Nanobody variants against a bacterial DNA ligase BRCT domain

The site on the BRCT domain of Campylobacter curvus DNA ligase poses a problem of mixed chemistry. Nonpolar side chains lie close to acidic and basic ones, and stretches of backbone offer hydrogen bonds of their own. A nanobody has to cover the oily parts without leaving the polar groups short of partners. All structures and binding effects described here are computed, and however reasonable they look, none has been measured.

Target sequence: ITQNAFSGKSVVITGTLSRPRDEIKAELEGYGAKVVGSVSKKTDFVLAGSNAGSKLQKAVELGVRVIDEGEFERLKLEI

Starting nanobody: QVQLVESGGGLVQAGGSLRLSCAASGRTSSIFAMGWFRQAPGKEREIVGAILIKYGLTYYADSVRGRVTISRDYAQNTVYLQMNSLKPEDTAVYYCAAVRSSFLLGRHMLGQVDYWGQGTQVTVSS

Predicted starting complex, target first:
């Protein structure tokens, strides 16, 4: 049985990423993630780029896992 | 490898202030978050607060909220813990901690720490 870090997970994207947001969203959805627009306690993680704003602050306040693009690329290698 | 060196500990009167520093060296570009923990004799190590290095966002434990501030100096790879209105209950060894990968802030950060400093003693006299 193959697991990946994204399958079945709800993810919020925030800030400026190295690639267009729509490409990152499609990639995450391809791995089985659900990309959502707002952060809640049910959010599995936030993918944060540069100049991330209020969504990142909300994630920190709610204790939601935060990853940056480097960590995203690292986790993809584990698929 | 990352090395963390704390400084600024010492003896201070109740109601006083103290500023701790944590200088990071080595492969510091891999650090995602840094935090401060403390451990009093006979107690478990507990989080004081944390900062997401790239974003400057801070988390503080309820026991210290309103009395401490975490800040950073990118030029020196240094994170500070400013403590005000100190109480005898704040007496502990204070540890700097760093995390390389994604994490949950708050109480769960302890299980994700990749690097610890040696600790610096803070003693608050009444």
């Amino acid at each position: 049985i193959t697991q990946n870090a994204f399958s079945g997970k709800s993810v919020v994207i925030t800030g400026t990423l190295s690639r267009p947001r729509d490409e990152i969203k499609a990639e995450l959805e391809g791995y089985g993630a659900k990309v959502v627009g707002s952060v809640s306690k049910k959010t599995d993680f936030v993918l944060a780029g540069s100049n991330a704003g209020s969504k990142l602050q909300k994630a920190v306040e709610l204790g939601v896992r935060v990853i940056d693009e480097g960590e995203f690329e690292r986790l993809k290698l584990e698929i | 490898q990352v090395q963390l060196v704390e400084s600024g500990g010492g003896l201070v009167q109740a109601g006083g202030s103290l500023r701790l520093s944590c200088a990071a060296s080595g492969r510091t570009s891999s650090i995602f978050a840094m935090g401060w923990f403390r451990q009093a004799p006979g107690k478990e190590r507990e989080i004081v607060g944390a900062i997401l290095i790239k974003y400057g966002l801070t988390y503080y434990a309820d026991s210290v909220r309103g009395r401490v501030t975490i800040s950073r100096d990118y030029a020196q790879n240094t994170v500070y813990l400013q403590m005000n209105s100190l109480k005898p209950e704040d007496t502990a060894v204070y540890y700097c901690a760093a995390v390389r990968s994604s994490f949950l802030l708050g109480r769960h950060m302890l299980g994700q720490v990749d690097y610890w400093g040696q600790g610096t003693q803070v003693t608050v006299s009444s």

Numbering runs sequentially along each chain, without an antibody scheme. At the start, binder CDR2 lies against target L56, Q57 and V60 and reaches A48 and G49, while CDR3 follows the target from G63 to I67. Changes are always to the binder. Each variant is built on and compared with the baseline, the best design so far.

The first variant combines Y55->F, T58->I and L104->E. Y55 hydrogen-bonds to the backbone of target A48 and G49 and rests on A48, A52 and L56. T58 grazes target V60, and L104 lies against target G63, V64 and R65. The modelled interaction gets weaker, and no reliable pose emerges. Losing the tyrosine hydroxyl or putting a charge in place of leucine could be responsible, but the changes cannot be separated.

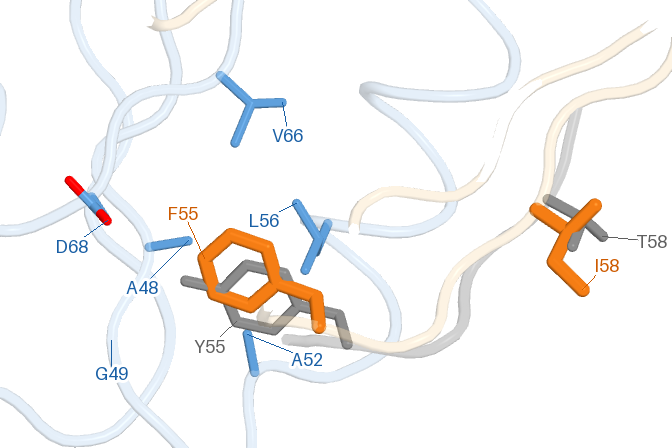
Y55->F and T58->I near target A48, G49, A52 and L56, with old side chains in gray, new ones in orange and target residues in blue. In every panel, a dashed line is a polar contact in that particular model; only those that persist from model to model count as bonds in the text.

S102->I is tried alone. The serine hydrogen-bonds to target R65 and sits against R65, I67 and E71. With isoleucine the modelled interaction is weaker, and the binder has no dependable placement. A bulky, branched side chain may be hard to accommodate where the loop runs so close to the target.

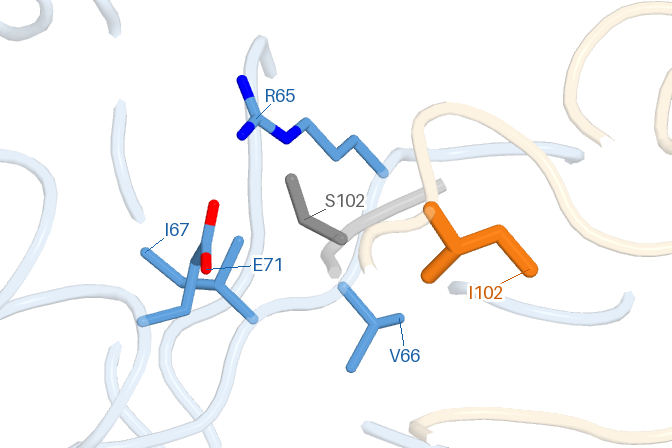
S102->I beside target R65, V66, I67 and E71.

Next come S101->K, S102->G and F103->W. S101 only brushes target E71 and R74, S102 has its bond to target R65, and F103 pairs its backbone with that of target V66. This weakens the modelled interaction and leaves the pose uncertain. Larger side chains on both sides of a flexible glycine might disturb the backbone pairing, though there are no trustworthy contacts to check.

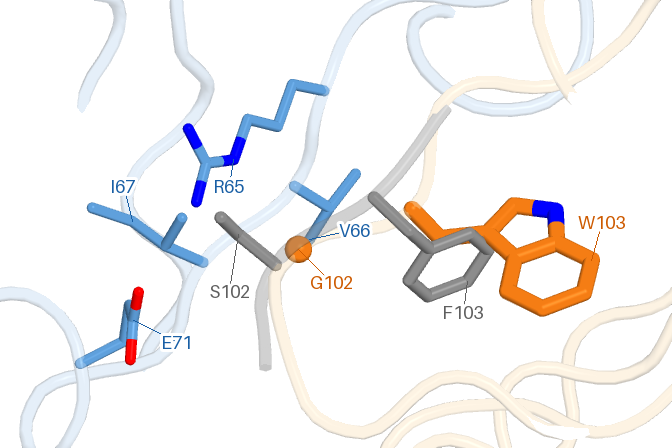
S102->G and F103->W with target R65, V66, I67 and E71.

F32->P, L57->E and S102->N together touch all the CDRs. F32 rests on target V66, I67 and D68, L57 covers target L56, Q57 and V60, and S102 sits by target R65. The modelled interaction comes out weaker, with no convincing pose. A carboxylate is a poor match for a largely nonpolar helix face, and proline may reshape CDR1, but the asparagine could also contribute.

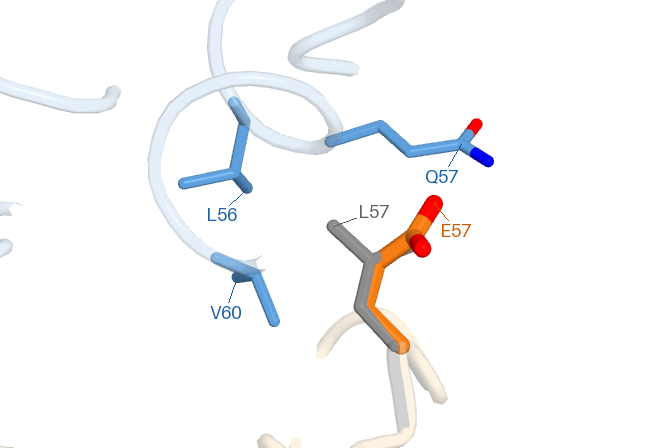
L57->E near target L56, Q57 and V60, with the variant laid onto the earlier design's pose.

S102->G and L104->G remove the serine side chain beside target R65 and the leucine that covers target G63, V64 and R65. The modelled interaction stays about the same, and the baseline is kept. G102 hydrogen-bonds to target R65 through its backbone, while G104 makes only glancing contact. Apparently neither side chain is essential in this combination.

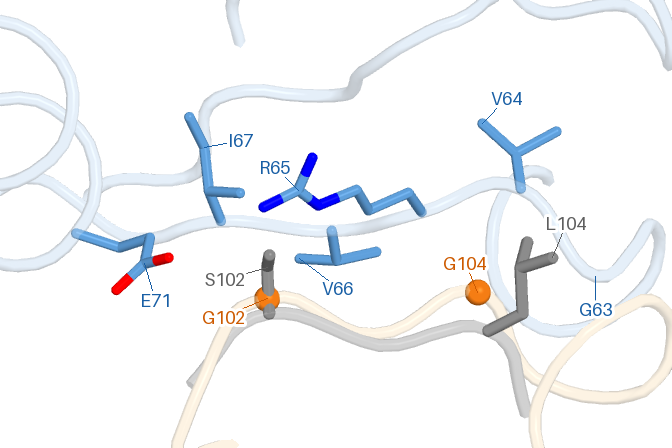
S102->G and L104->G along target G63 to I67, with E71 also drawn.

Another variant joins S102->G with L104->I and G106->F. S102 and L104 flank target R65, and G106 has no steady contact. The modelled interaction gets stronger, and all three changes enter the baseline.

G102 now forms a backbone-to-backbone hydrogen bond with target D68, and I104 forms one with target V66, the former partner of binder F103. F106 settles on target V60, as does binder Y59, and F103 gains contact with target I67 and E71. Binder F32 lets go of target V66, and binder L105 leaves target V60. CDR3 appears to have slipped into a new register along the target backbone, with an aromatic ring covering the valine. No single change can take the credit.

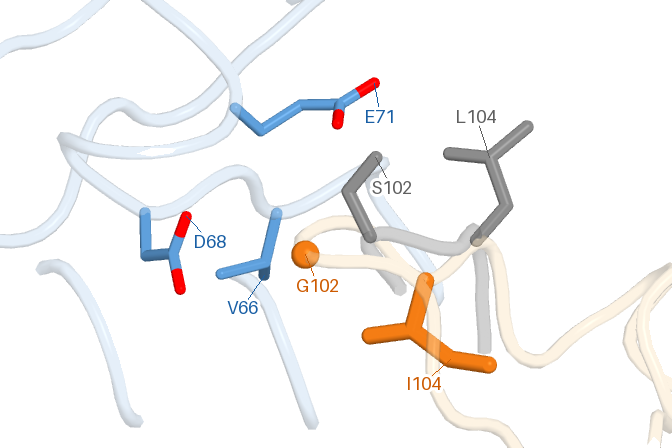
S102->G and L104->I near target V66, D68 and E71, with the old binder laid onto the new pose.

F103->D replaces a ring that now lies against target R65, I67 and E71. The modelled interaction becomes much stronger, and the aspartate is carried forward. D103 makes a salt bridge with target R65 and still touches I67 and E71. Pairing with the arginine probably outweighs both the lost aromatic surface and the nearby negative charge of target E71. Since this change is made alone, the predicted gain belongs to it.

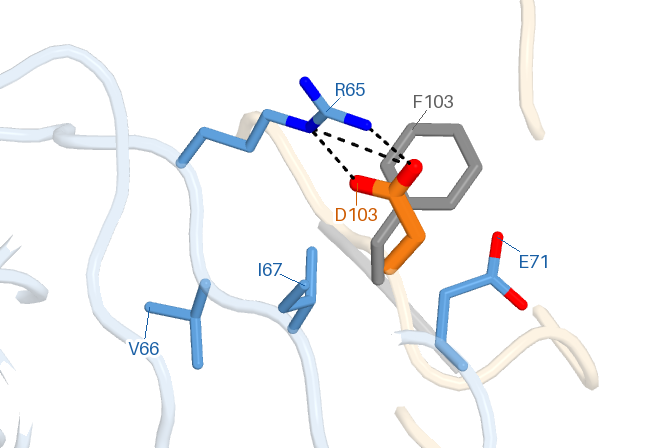
F103->D among target R65, V66, I67 and E71.

On this baseline, Y55->D is paired with I104->F. Y55 bonds to the backbone of target A48 and G49 and leans on A52 and L56, while I104 holds the backbone bond to target V66. The result is a much weaker modelled interaction, without a reliable pose. Aspartate is short and charged, so it seems unlikely to reproduce either the tyrosine's reach or its packing. A ring at 104 might also crowd the paired backbones.

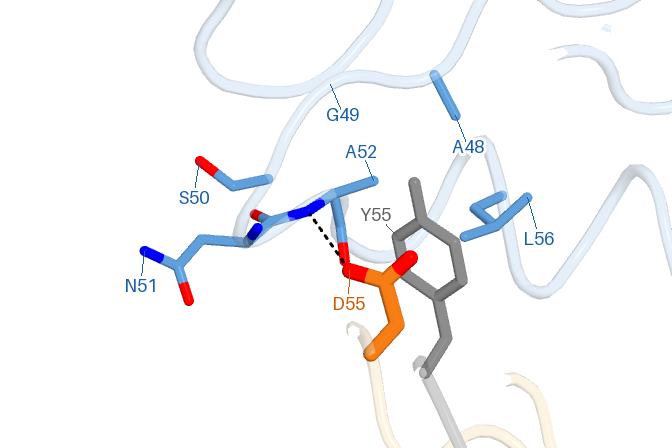
Y55->D near target A48 to A52 and L56.

The same positions, with the same starting contacts, next receive Y55->M and I104->L. The modelled interaction weakens greatly. M55 touches target A48 and L56 but makes no hydrogen bond to the target backbone, whereas L104 keeps its bond to target V66. The missing hydroxyl is the likelier cause, although leucine may also support an extended backbone less well than beta-branched isoleucine.

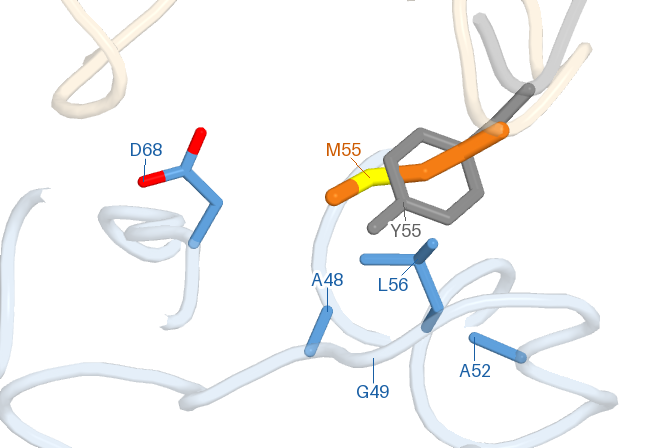
Y55->M with target A48, G49, A52 and L56.

F106->T alone exchanges the ring resting on target V60 for a small, partly polar side chain. The modelled interaction is far weaker. T106 hardly reaches target V60 and G63, and a new contact between binder L105 and target V64 does not compensate. This suggests that the position needs a broad nonpolar surface.

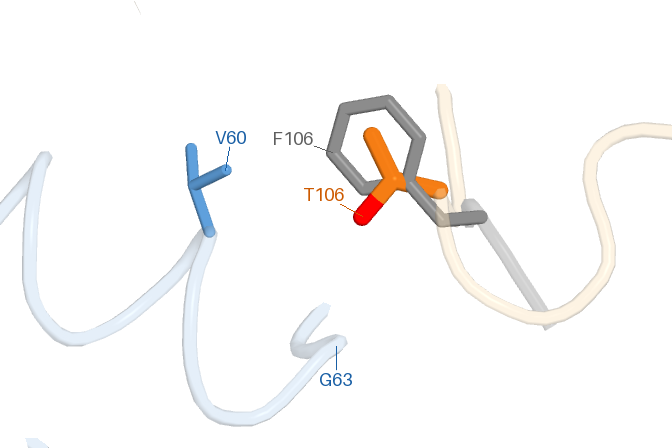
F106->T beside target V60 and G63.

K54->S, D103->R and I104->L follow. K54, which began in a salt bridge with target D68, has no steady contact in this baseline. D103 pairs with target R65, and I104 with the backbone of target V66. Together the changes make the modelled interaction much weaker. S54 finds no partner, R103 brings positive charge close to target R65 and R74, and L104 only skims target R65 and V66. Repulsion in place of a salt bridge, along with the lost backbone bond, is a plausible explanation.

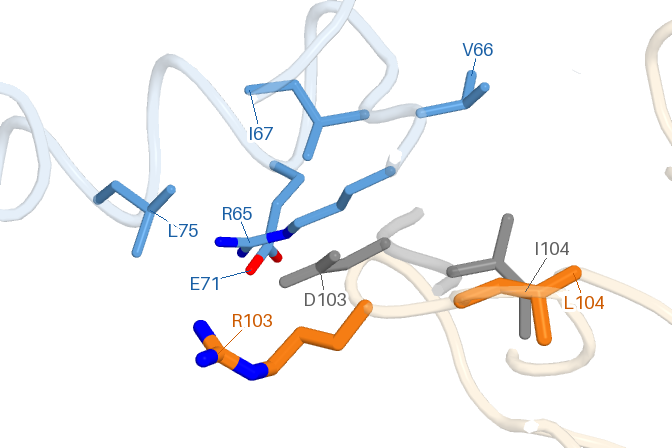
D103->R and I104->L near target R65, V66, I67 and E71.

The next variant carries L52->M, Y55->F and D103->Y. L52 touches target L56 and V60, Y55 bonds to the backbone of target A48 and G49, and D103 bridges to target R65. A large weakening of the modelled interaction follows. M52 rests on target L56 and V66, F55 on target A48 and L56, and Y103 on target R65, I67 and E71. Each still finds a surface, but the hydrogen bonds at 55 and the salt bridge at 103 are gone, and packing apparently cannot replace them.

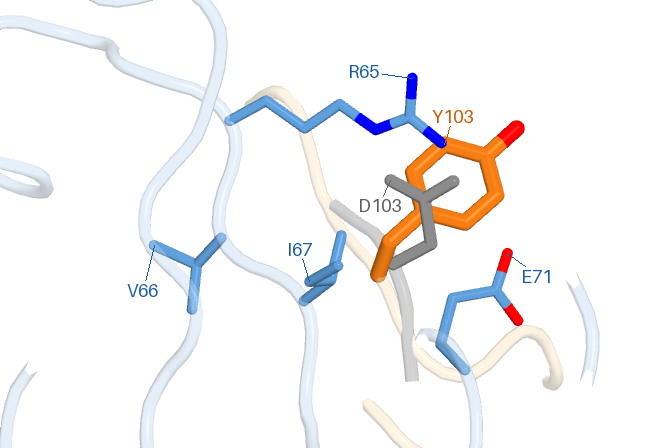
D103->Y among target R65, V66, I67 and E71.

D103->R is then combined with L105->S and L110->E. D103 has its salt bridge to target R65, L105 lies against that same arginine, and L110 has no steady contact. The modelled interaction gets much weaker. S105 still touches target R65, and E110 stays clear of the target. R103 does form a salt bridge with target E71, but it also sits near R65 and R74. The positive neighbours seem to matter more here than the glutamate, though the accompanying changes may share the cost.

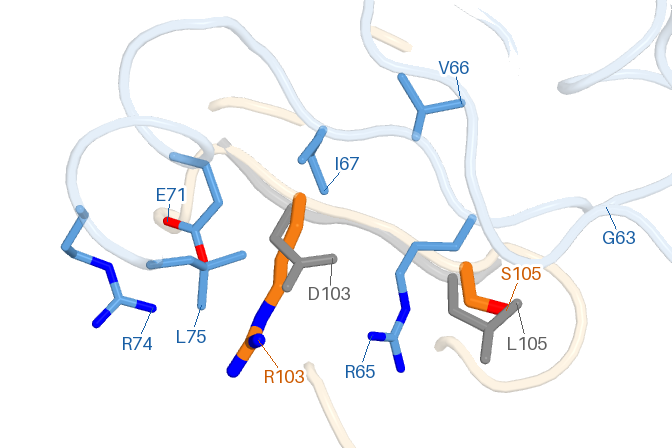
D103->R and L105->S near target R65, I67, E71 and R74.

G102->P, I104->A and L105->F alter the residues that bond to the backbone of target D68 and V66 and that lean on target R65, respectively. The modelled interaction is essentially unchanged, so the baseline stands. P102 and A104 retain the backbone bonds, proline adds packing on target D68 and E71, and F105 stays on target R65. Binder D103 gains packing on that arginine, while binder F32 loses target D68. These positions seem to tolerate some variety while the backbone pairing survives, although gains and losses could be cancelling.

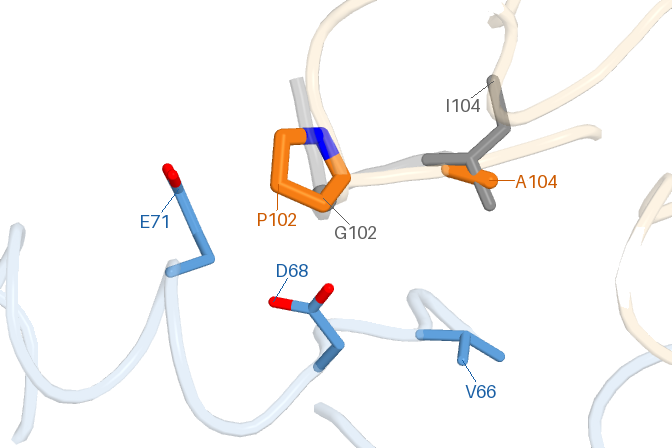
G102->P and I104->A with target V66, D68 and E71.

F32->N and L105->N put amides in place of nonpolar side chains that touch target D68 and R65, respectively. The modelled interaction strengthens, and both changes join the baseline. N32 has no steady contact, and N105 remains against target R65. Binder L52 picks up target V66, and binder F106 extends to target G63. Polar residues may suit these charged surroundings better, or the loops may simply settle more closely. The contacts do not show which change helps.

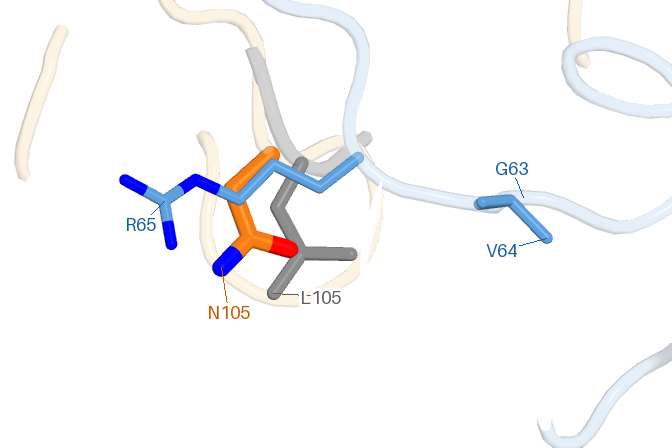
L105->N beside target G63, V64 and R65.

F106->Y adds a hydroxyl to the ring that covers target V60 and G63. The modelled interaction gets weaker. Y106 keeps those contacts and adds target V64, but binder R107 loses its hydrogen bond to the backbone of target L62, and binder L52 moves from target V66 to V60. The hydroxyl may nudge the loop out of place without finding a bond of its own.

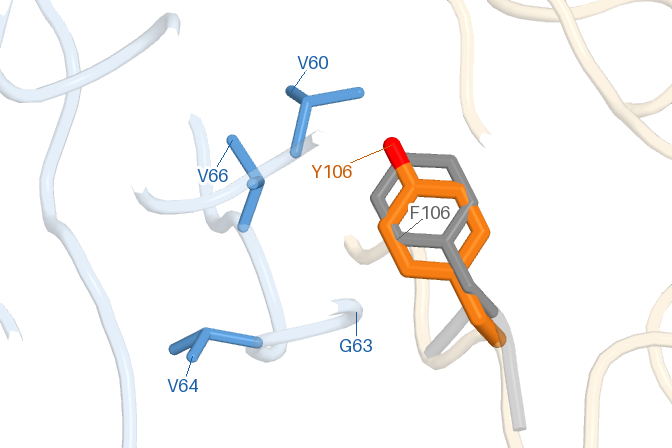
F106->Y near target V60, G63, V64 and V66.

The best design overall carries F32->N, S102->G, F103->D, L104->I, L105->N and G106->F. Its modelled interaction is much stronger than that of the starting nanobody, and its interface is predicted with confidence.

Final nanobody: QVQLVESGGGLVQAGGSLRLSCAASGRTSSINAMGWFRQAPGKEREIVGAILIKYGLTYYADSVRGRVTISRDYAQNTVYLQMNSLKPEDTAVYYCAAVRSGDINFRHMLGQVDYWGQGTQVTVSS

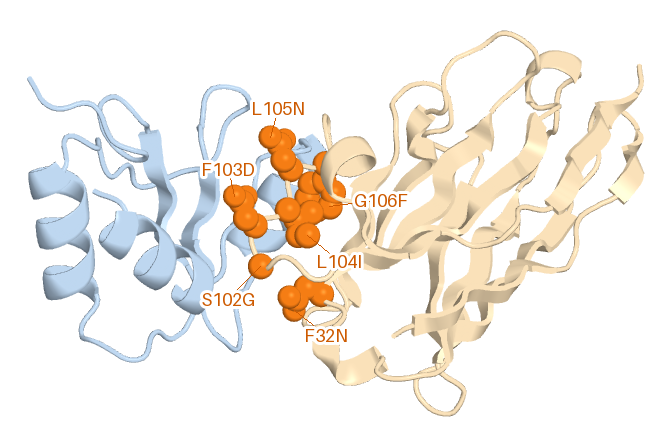
The whole final complex, with the target in pale blue, the binder in pale orange and side chains that differ from the start as orange spheres.

For this target, the predictions favor a CDR3 that pairs backbone to backbone with target D68 and V66, using binder positions 102 and 104. Glycine and isoleucine serve there, and proline and alanine are tolerated in combination. Between them, aspartate at 103 meets target R65 and gives the clearest single predicted gain. Phenylalanine at 106 covers target V60 and G63, and R107 bonds to the backbone of target L62. Asparagines at 32 and 105 are favored as a pair.

In CDR2, the predictions favor keeping Y55, which bonds to the backbone of target G49 and rests on A52 and L56, although it is never changed alone. Binder L57 on the target helix, L52 on target V66 and Y59 on target G63 complete the packing. The choices to avoid, by the same predictions, are a positive or aromatic side chain at 103, threonine or tyrosine at 106, isoleucine at 102 in the starting register, and replacements at 55 that give up the hydrogen bond to the target backbone.